Q: The target is a DUF2231 domain-containing protein from Nocardiaceae: MTIKQALDSLETASFLDGPSDAIHGVLAPAVADSAVGSALHGRWIGHPIHPALVTVTIGSWTSAVALDLVKNQSRAAKIVVALGLASAPPAIATGWADWSTMNTVQRRVGIIHAASNATGVFLFLGSYLRRRKQTDGVAKALAAAGLAAAGLGGLIGGHLAYSTPGSEAESEARHRLPS

The starting design is a 67-residue minibinder: DDEDAKVVAKALRANYLTYILQQEAAEKYLEKKEKHGVSDDDEFEFIFVLFAIQIVPQFYFVIEVIN

The two are predicted to dock like this:
Amino acid sequence: MTIKQALDSLETASFLDGPSDAIHGVLAPAVADSAVGSALHGRWIGHPIHPALVTVTIGSWTSAVALDLVKNQSRAAKIVVALGLASAPPAIATGWADWSTMNTVQRRVGIIHAASNATGVFLFLGSYLRRRKQTDGVAKALAAAGLAAAGLGGLIGGHLAYSTPGSEAESEARHRLPS
Amino acid sequence: DDEDAKVVAKALRANYLTYILQQEAAEKYLEKKEKHGVSDDDEFEFIFVLFAIQIVPQFYFVIEVIN
């Protein structure tokens, strides 16, 4: 089984459609017809915001795990854990706004992506809380596990953004031809 | 604190470089997909490139912090 085949299989997770439709029914009207929805998508300034915020979160957390491998850098590691946590709430909000505009197949992948990222956020939060007292092996293990969960979320998110049928990138690629 | 602010600034610079490089890689991948189509191997290469871009600027950030 290739990585692409595994990611494609997430598209077939129809058992998620019930919960997905319930959440979508609440979020889509709230986002689609509001100034808040436009701001969360970046439509006010014409730029998608979610990918940029995710880069700050994942980049900062990648750096944190790397710094945990270096002697006498526990303060720098703690700072970049915090930076990733600070950027996570707006990344989450913009992610749900983007999700609310997706089709049924995309929403299946998106919920799994969200679950992986949520796992990562909680693990890094736990790591940060321990680092407030003292950075120890448990704090570093929580961050390593959190990065693995967030990395998996990033893989799934990339698949959602660039490869899942109906993705914005897929639609843009098909419609870039001259009319 | 000045040292903390320097760490934040260096981290944000590394994150910005990551973002720019990943956007460039994505533009190349989408262009290839539109014009020629992409195989499973092409997607794997793209994913690998994204992960490499995620690691390399942060490794450089780490070197800057320890110096």

How does it sit?

A: Its two helices lie against a largely helical surface, reaching from target Arg75 and Leu67 at one end to target Lys4 and Tyr162 at the other. All structures and outcomes here are computed predictions, judged at the interface, not measurements.

Q: Binder Thr18 rests on target Thr55, and binder Leu30 on target Tyr162. Should I prioritize T18A with L30K?

A: No particular reason; predicted binding is unchanged, so the start remains the working design. The alanine only grazes target Thr55, while the lysine still meets target Tyr162, probably through its hydrocarbon stem.

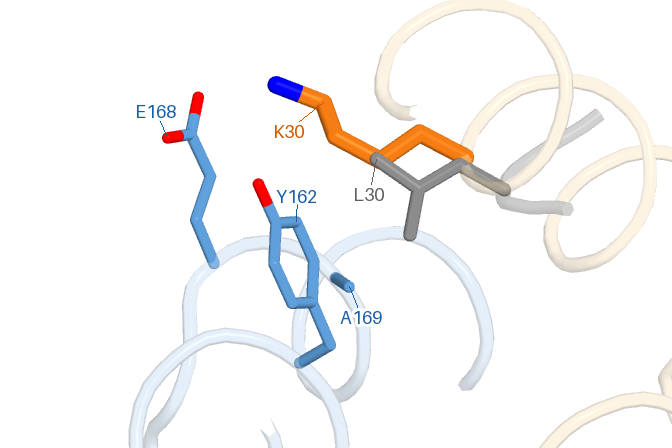
L30K near target Tyr162, Glu168 and Ala169, with the old side chain gray, the new orange and target residues blue. These views use one predicted model apiece and draw its polar contacts as dashes; a bond that most other predictions lack is treated as absent in the text.

Q: Binder Asp4 forms a salt bridge with target Arg75, binder Gln58 hydrogen-bonds to target Ser63, and binder Phe61 contacts target Ser63, Leu67 and Val80. Does the D4P, Q58L, F61R mutant bind more tightly?

A: No, it is predicted to bind far less tightly. No reliable placement emerges, so its contacts are unknown. Removing polar partners while putting charge against a greasy patch may be responsible.

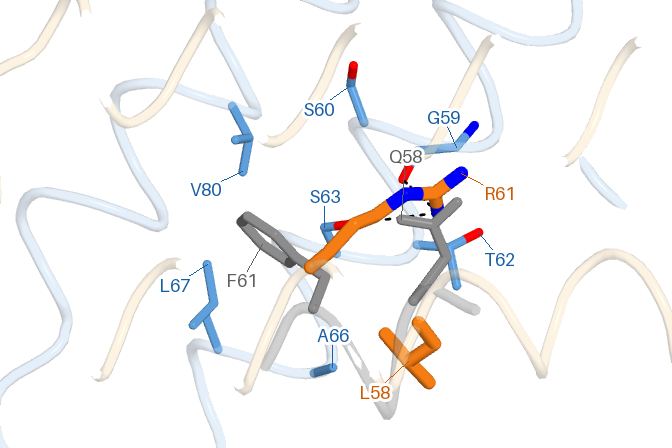
Q58L and F61R near target Ser63, Leu67 and Val80.

Q: D4N alters that same salt bridge, and Y19E replaces a ring lying on target Pro51, Ala52 and Thr55. True or false: this mutant would outperform the working design.

A: False, it is expected to underperform. The asparagine hydrogen-bonds to target Arg75; the glutamate bonds to target Thr55 but leaves Pro51. Losing either the charge pair or the ring could matter.

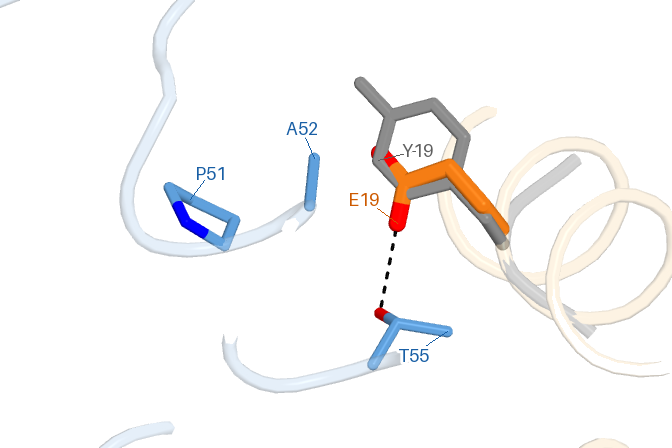
Y19E beside target Pro51, Ala52 and Thr55.

Q: Should I prioritize D4W, E34D and V65L? Binder Asp4 pairs with target Arg75, binder Glu34 has no stable partner, and binder Val65 touches target Leu67.

A: No, deprioritize it; predicted binding falls. The leucine keeps that contact and binder Asp34 pairs with target Arg174, but the tryptophan loses the bridge to target Arg75, a plausible cost.

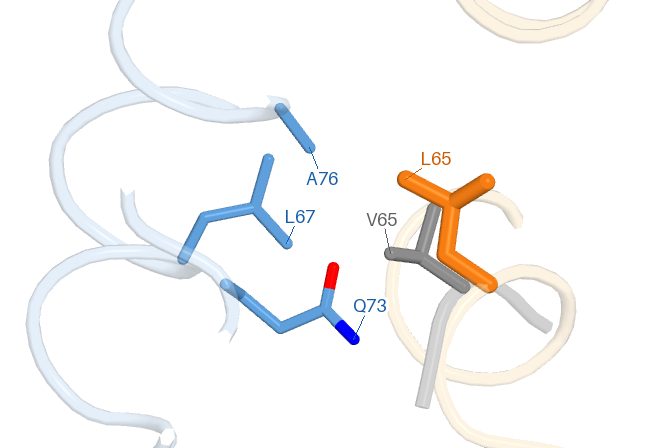
V65L near target Leu67, Gln73 and Ala76.

Q: D4F replaces that aspartate too, while Q54S shortens a residue touching target Ile58. Does this mutant bind more tightly?

A: No, less tightly in the model. The phenylalanine rests on target Ile79, and the serine merely brushes target Thr62. Binder Glu3 takes over the salt bridge, so lost packing at position 54 may contribute.

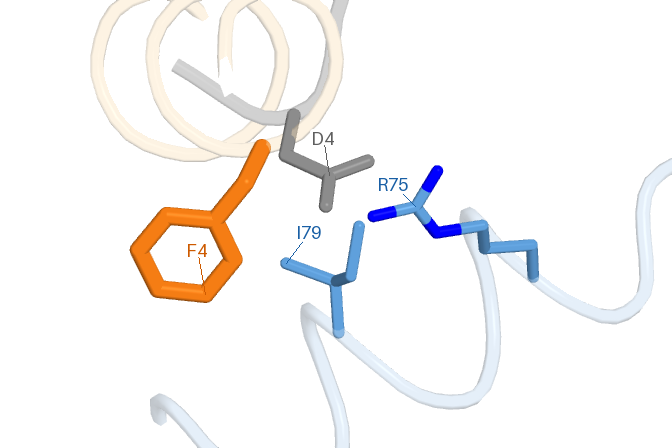
D4F beside target Arg75 and Ile79.

Q: Binder Glu43 contacts target Lys4 and Ser163, and binder Ile47 leans on target Leu155. True or false: E43Q with I47S would outperform the working design.

A: False, the prediction is a tie. The glutamine keeps a hydrogen bond to target Ser163, while packing against target Lys4 and Leu155 disappears, suggesting that it adds little here.

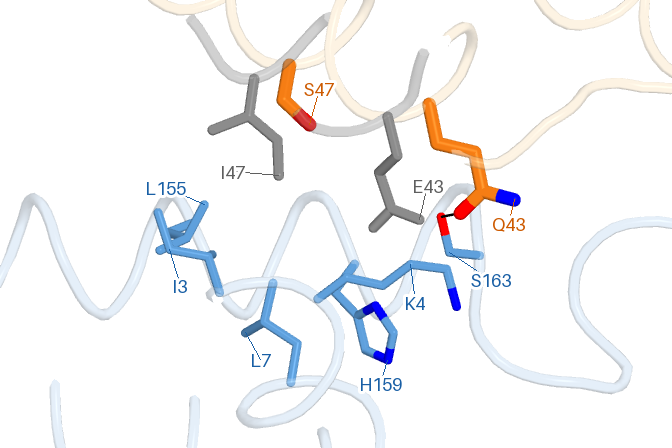
E43Q and I47S near target Lys4, Leu155 and Ser163.

Q: Should I prioritize Y19W with E34K, changing the ring on target Pro51, Ala52 and Thr55 and the unpartnered glutamate?

A: No particular reason; computed binding is about the same. The tryptophan covers target Ala52 and Thr55, so another aromatic seems acceptable. The lysine pairs with target Glu172 without evident benefit.

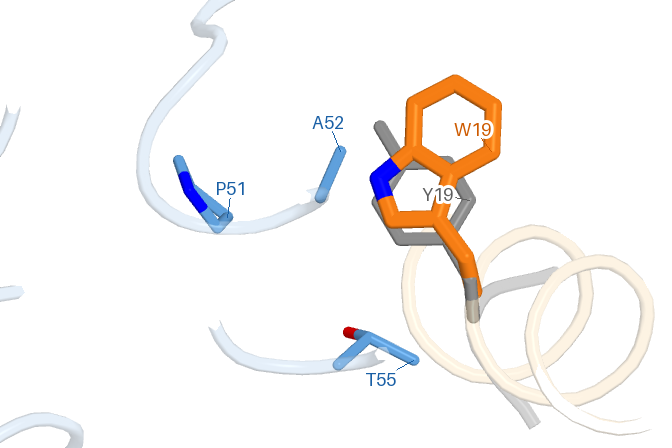
Y19W beside target Pro51, Ala52 and Thr55.

Q: Binder Ile47 touches target Leu155, binder Phe51 has no lasting contact, and binder Gln58 meets target Gly59, Thr62 and Ser63. Do I47Q, F51Y and Q58S tighten binding?

A: Yes, predicted binding is tighter, and this becomes the working design. The tyrosine hydrogen-bonds to the backbone of target Gly151 and Leu155, the glutamine stays on Leu155, and the serine keeps the bond to target Ser63. The tyrosine's hydroxyl may supply a new anchor, though no substitution is isolated.

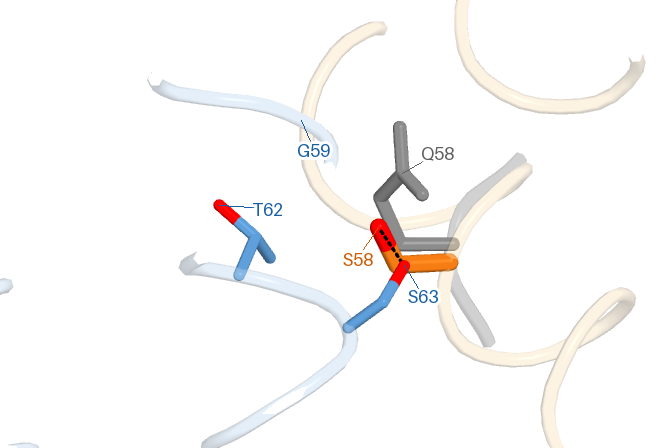
Q58S beside target Gly59, Thr62 and Ser63.

Q: Binder Leu12, Leu30 and Phe59 touch target Leu83, Tyr162 and Ala66, respectively. True or false: L12F, L30K and F59L together would outperform the working design.

A: False, they are expected to tie. Binder Phe12 also reaches target Val56, while the other two positions loosen their contacts, perhaps cancelling any gain.

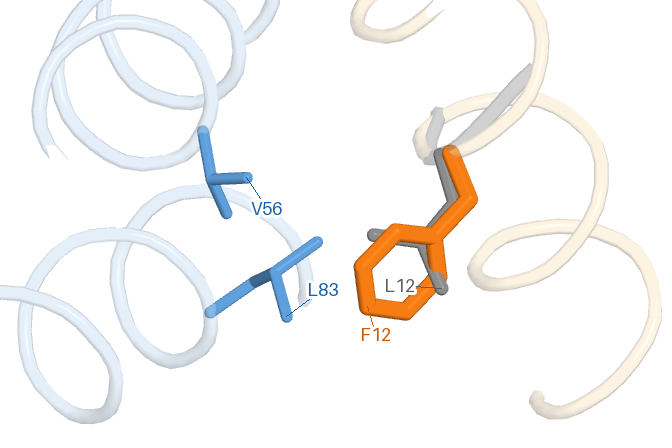
L12F beside target Val56 and Leu83.

Q: Should I prioritize L30R with S58H? The leucine lies on target Tyr162, and the serine on target Thr62 and Ser63.

A: No, deprioritize it; modelled binding falls. The arginine scarcely reaches target Tyr162, while the histidine bonds to target Ser63 and the Gly59 backbone. The contacts give no clear explanation, though a ring may crowd this spot.

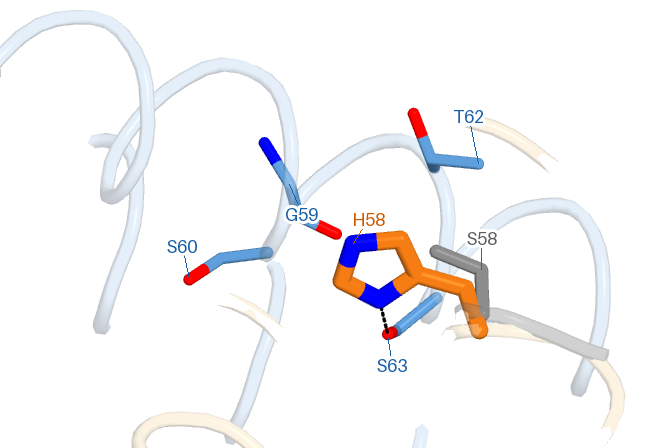
S58H near target Gly59, Thr62 and Ser63.

Q: Binder Ala11 just grazes target Val80 and Leu83, and binder Phe44 sits on target Ile3. Does A11M with F44L bind more tightly?

A: Yes, more tightly by prediction, and both join the working design. The leucine retains target Ile3, while the methionine spreads across target Gly59, Ser60, Ser63, Val80 and Leu83. Its flexible, nonpolar chain probably fills space that alanine leaves empty, although either substitution could contribute.

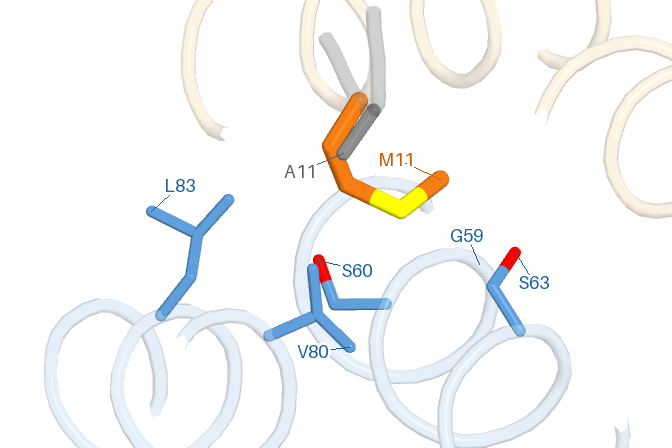
A11M among target Gly59, Ser60, Ser63, Val80 and Leu83.

Q: Binder Glu64 has no regular partner, and binder Ile66 now touches target Gln73. True or false: E64D with I66T would outperform the working design.

A: False, the two tie in the model. The aspartate remains unengaged and the threonine keeps target Gln73, consistent with little change.

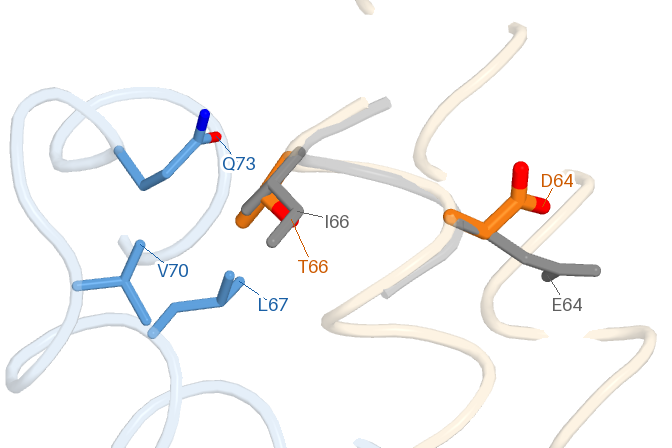
I66T and E64D with target Leu67, Val70 and Gln73.

Q: Should I prioritize T18L with Q54E? The old residues rest on target Thr55 and Ile58, respectively.

A: No, deprioritize it; predicted binding drops. Both contacts persist and the glutamate bonds to target Thr62, though binder Asn15 leaves target Thr55. Partly burying an unpaired charge may cost more than the bond returns.

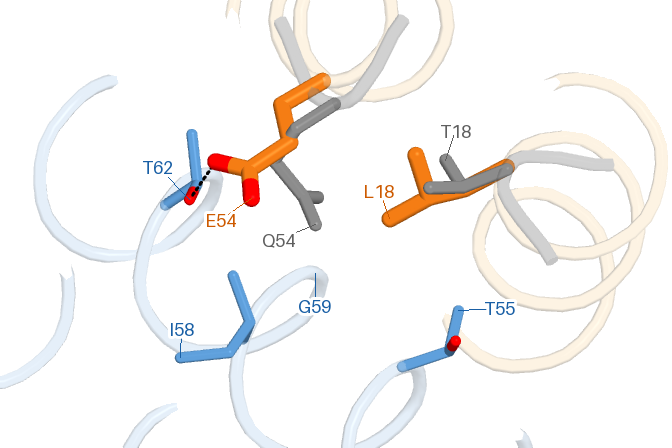
Q54E and T18L near target Thr55, Ile58 and Thr62.

Q: Binder Val7 touches target Ala76 and Ile79, binder Met11 fills the patch around target Ser60 and Val80, and binder Glu27 is unengaged. Do V7F, M11T and E27F tighten binding?

A: No, predicted binding is far weaker. Binder Phe7 adds target Val80, binder Phe27 finds no partner, and the threonine loses target Gly59 and Ser63. Binder Ser58 and Phe61 also lose contacts, suggesting that redistributed bulk unsettles the neighboring helix.

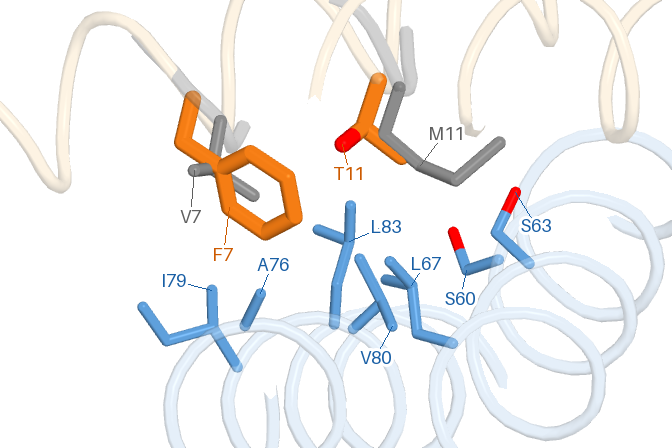
M11T and V7F near target Ser60, Ala76, Ile79 and Val80.

Q: Binder Val8 skims target Ile79 and Leu83, binder Gln47 now bonds to target Leu155's backbone, and binder Phe61 contacts target Ser63, Leu67 and Val80. True or false: V8F, Q47H and F61Y would outperform the working design.

A: False, this mutant is expected to underperform by a wide margin. Binder Phe8 settles on target Leu83, but the histidine loses the backbone bond and the tyrosine loses target Leu67. Either loss, or the added bulk, could be responsible.

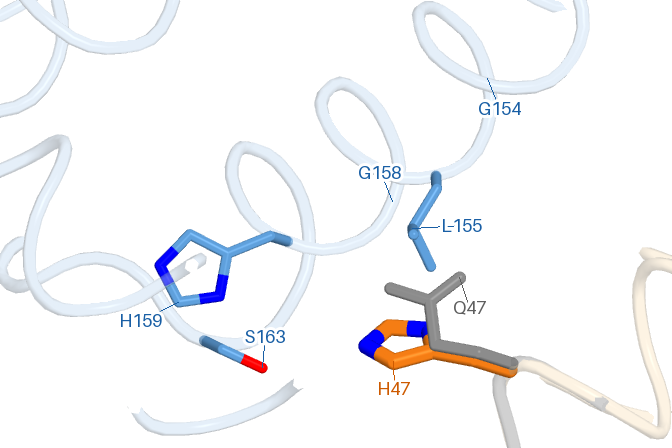
Q47H near target Leu155 and Gly158.

Q: Should I prioritize Y29V, E43Y and L44A? The tyrosine touches target Tyr162, the glutamate pairs with target Lys4 and bonds to His159 and Ser163, and the leucine covers target Ile3.

A: No, deprioritize it; computed binding falls. Both shortened residues lose contact, and binder Tyr43 keeps the bond to target His159 but cannot form the salt bridge. Lost packing and charge pairing may both count.

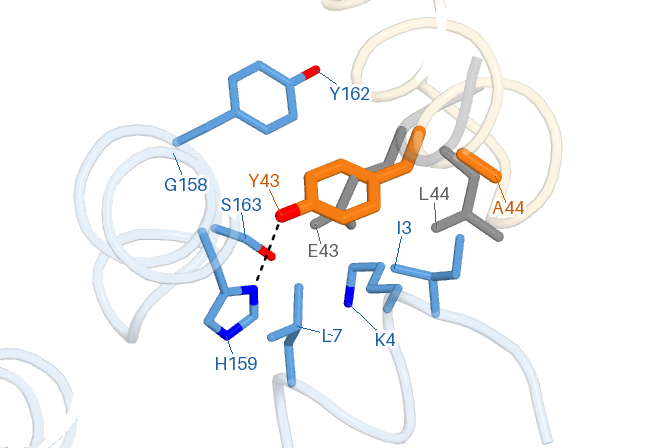
E43Y and L44A near target Ile3, Lys4, His159 and Tyr162.

Q: Neither binder Pro57 nor Glu64 consistently touches the target. Does P57V with E64D bind more tightly?

A: Yes, more tightly in the prediction, and both are kept. Neither new residue engages the target, but binder Gln54 gains a bond to target Gly59's backbone, while some first-helix packing slips. Removing proline may regularize the second helix. The earlier tie involving E64D fits that reading without proving it.

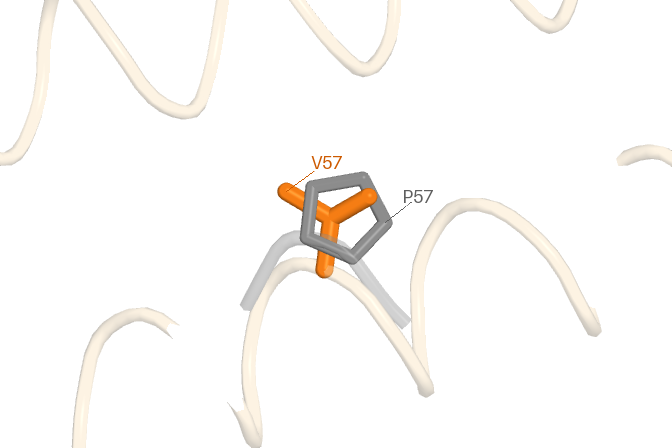
P57V, with no target residue close enough to draw.

Q: Which design is best overall?

A: The one carrying A11M, F44L, I47Q, F51Y, P57V, Q58S and E64D, predicted to bind far better than the start, with a confidently modelled interface: DDEDAKVVAKMLRANYLTYILQQEAAEKYLEKKEKHGVSDDDELEFQFVLYAIQIVVSFYFVIDVIN

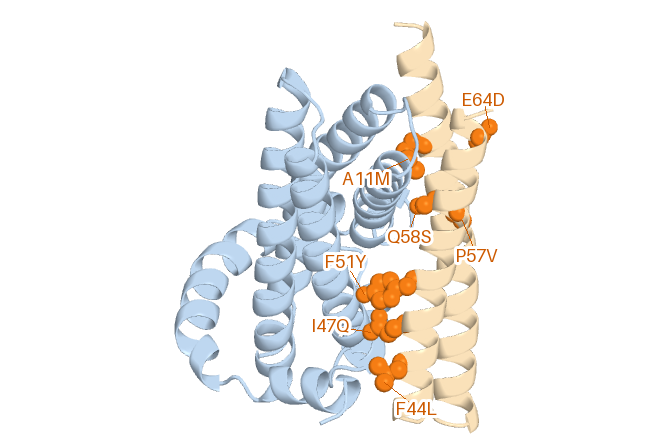
The final complex, target pale blue and binder pale orange, with changed side chains as orange spheres.

Q: What does this target want from a binder?

A: The predictions favor nonpolar packing from binder Met11 and Phe61 around target Val80, an aromatic at binder position 19, and Asp4 facing target Arg75. They favor neutral hydrogen bonders along the second helix: binder Gln47, Tyr51 and Gln54 for the target's backbone, and small Ser58 for target Ser63. At the far end, binder Glu43 and Leu44 meet target Lys4 and Ile3, though glutamine seems tolerated at 43.

On the binder, they argue against replacing Asp4 or Phe61, shortening Met11, acidic residues at 19 or 54, proline at 57, and leucine or histidine at 58. Extra salt bridges from position 34 bring no evident gain. Because the substitutions come in groups, each preference remains an inference.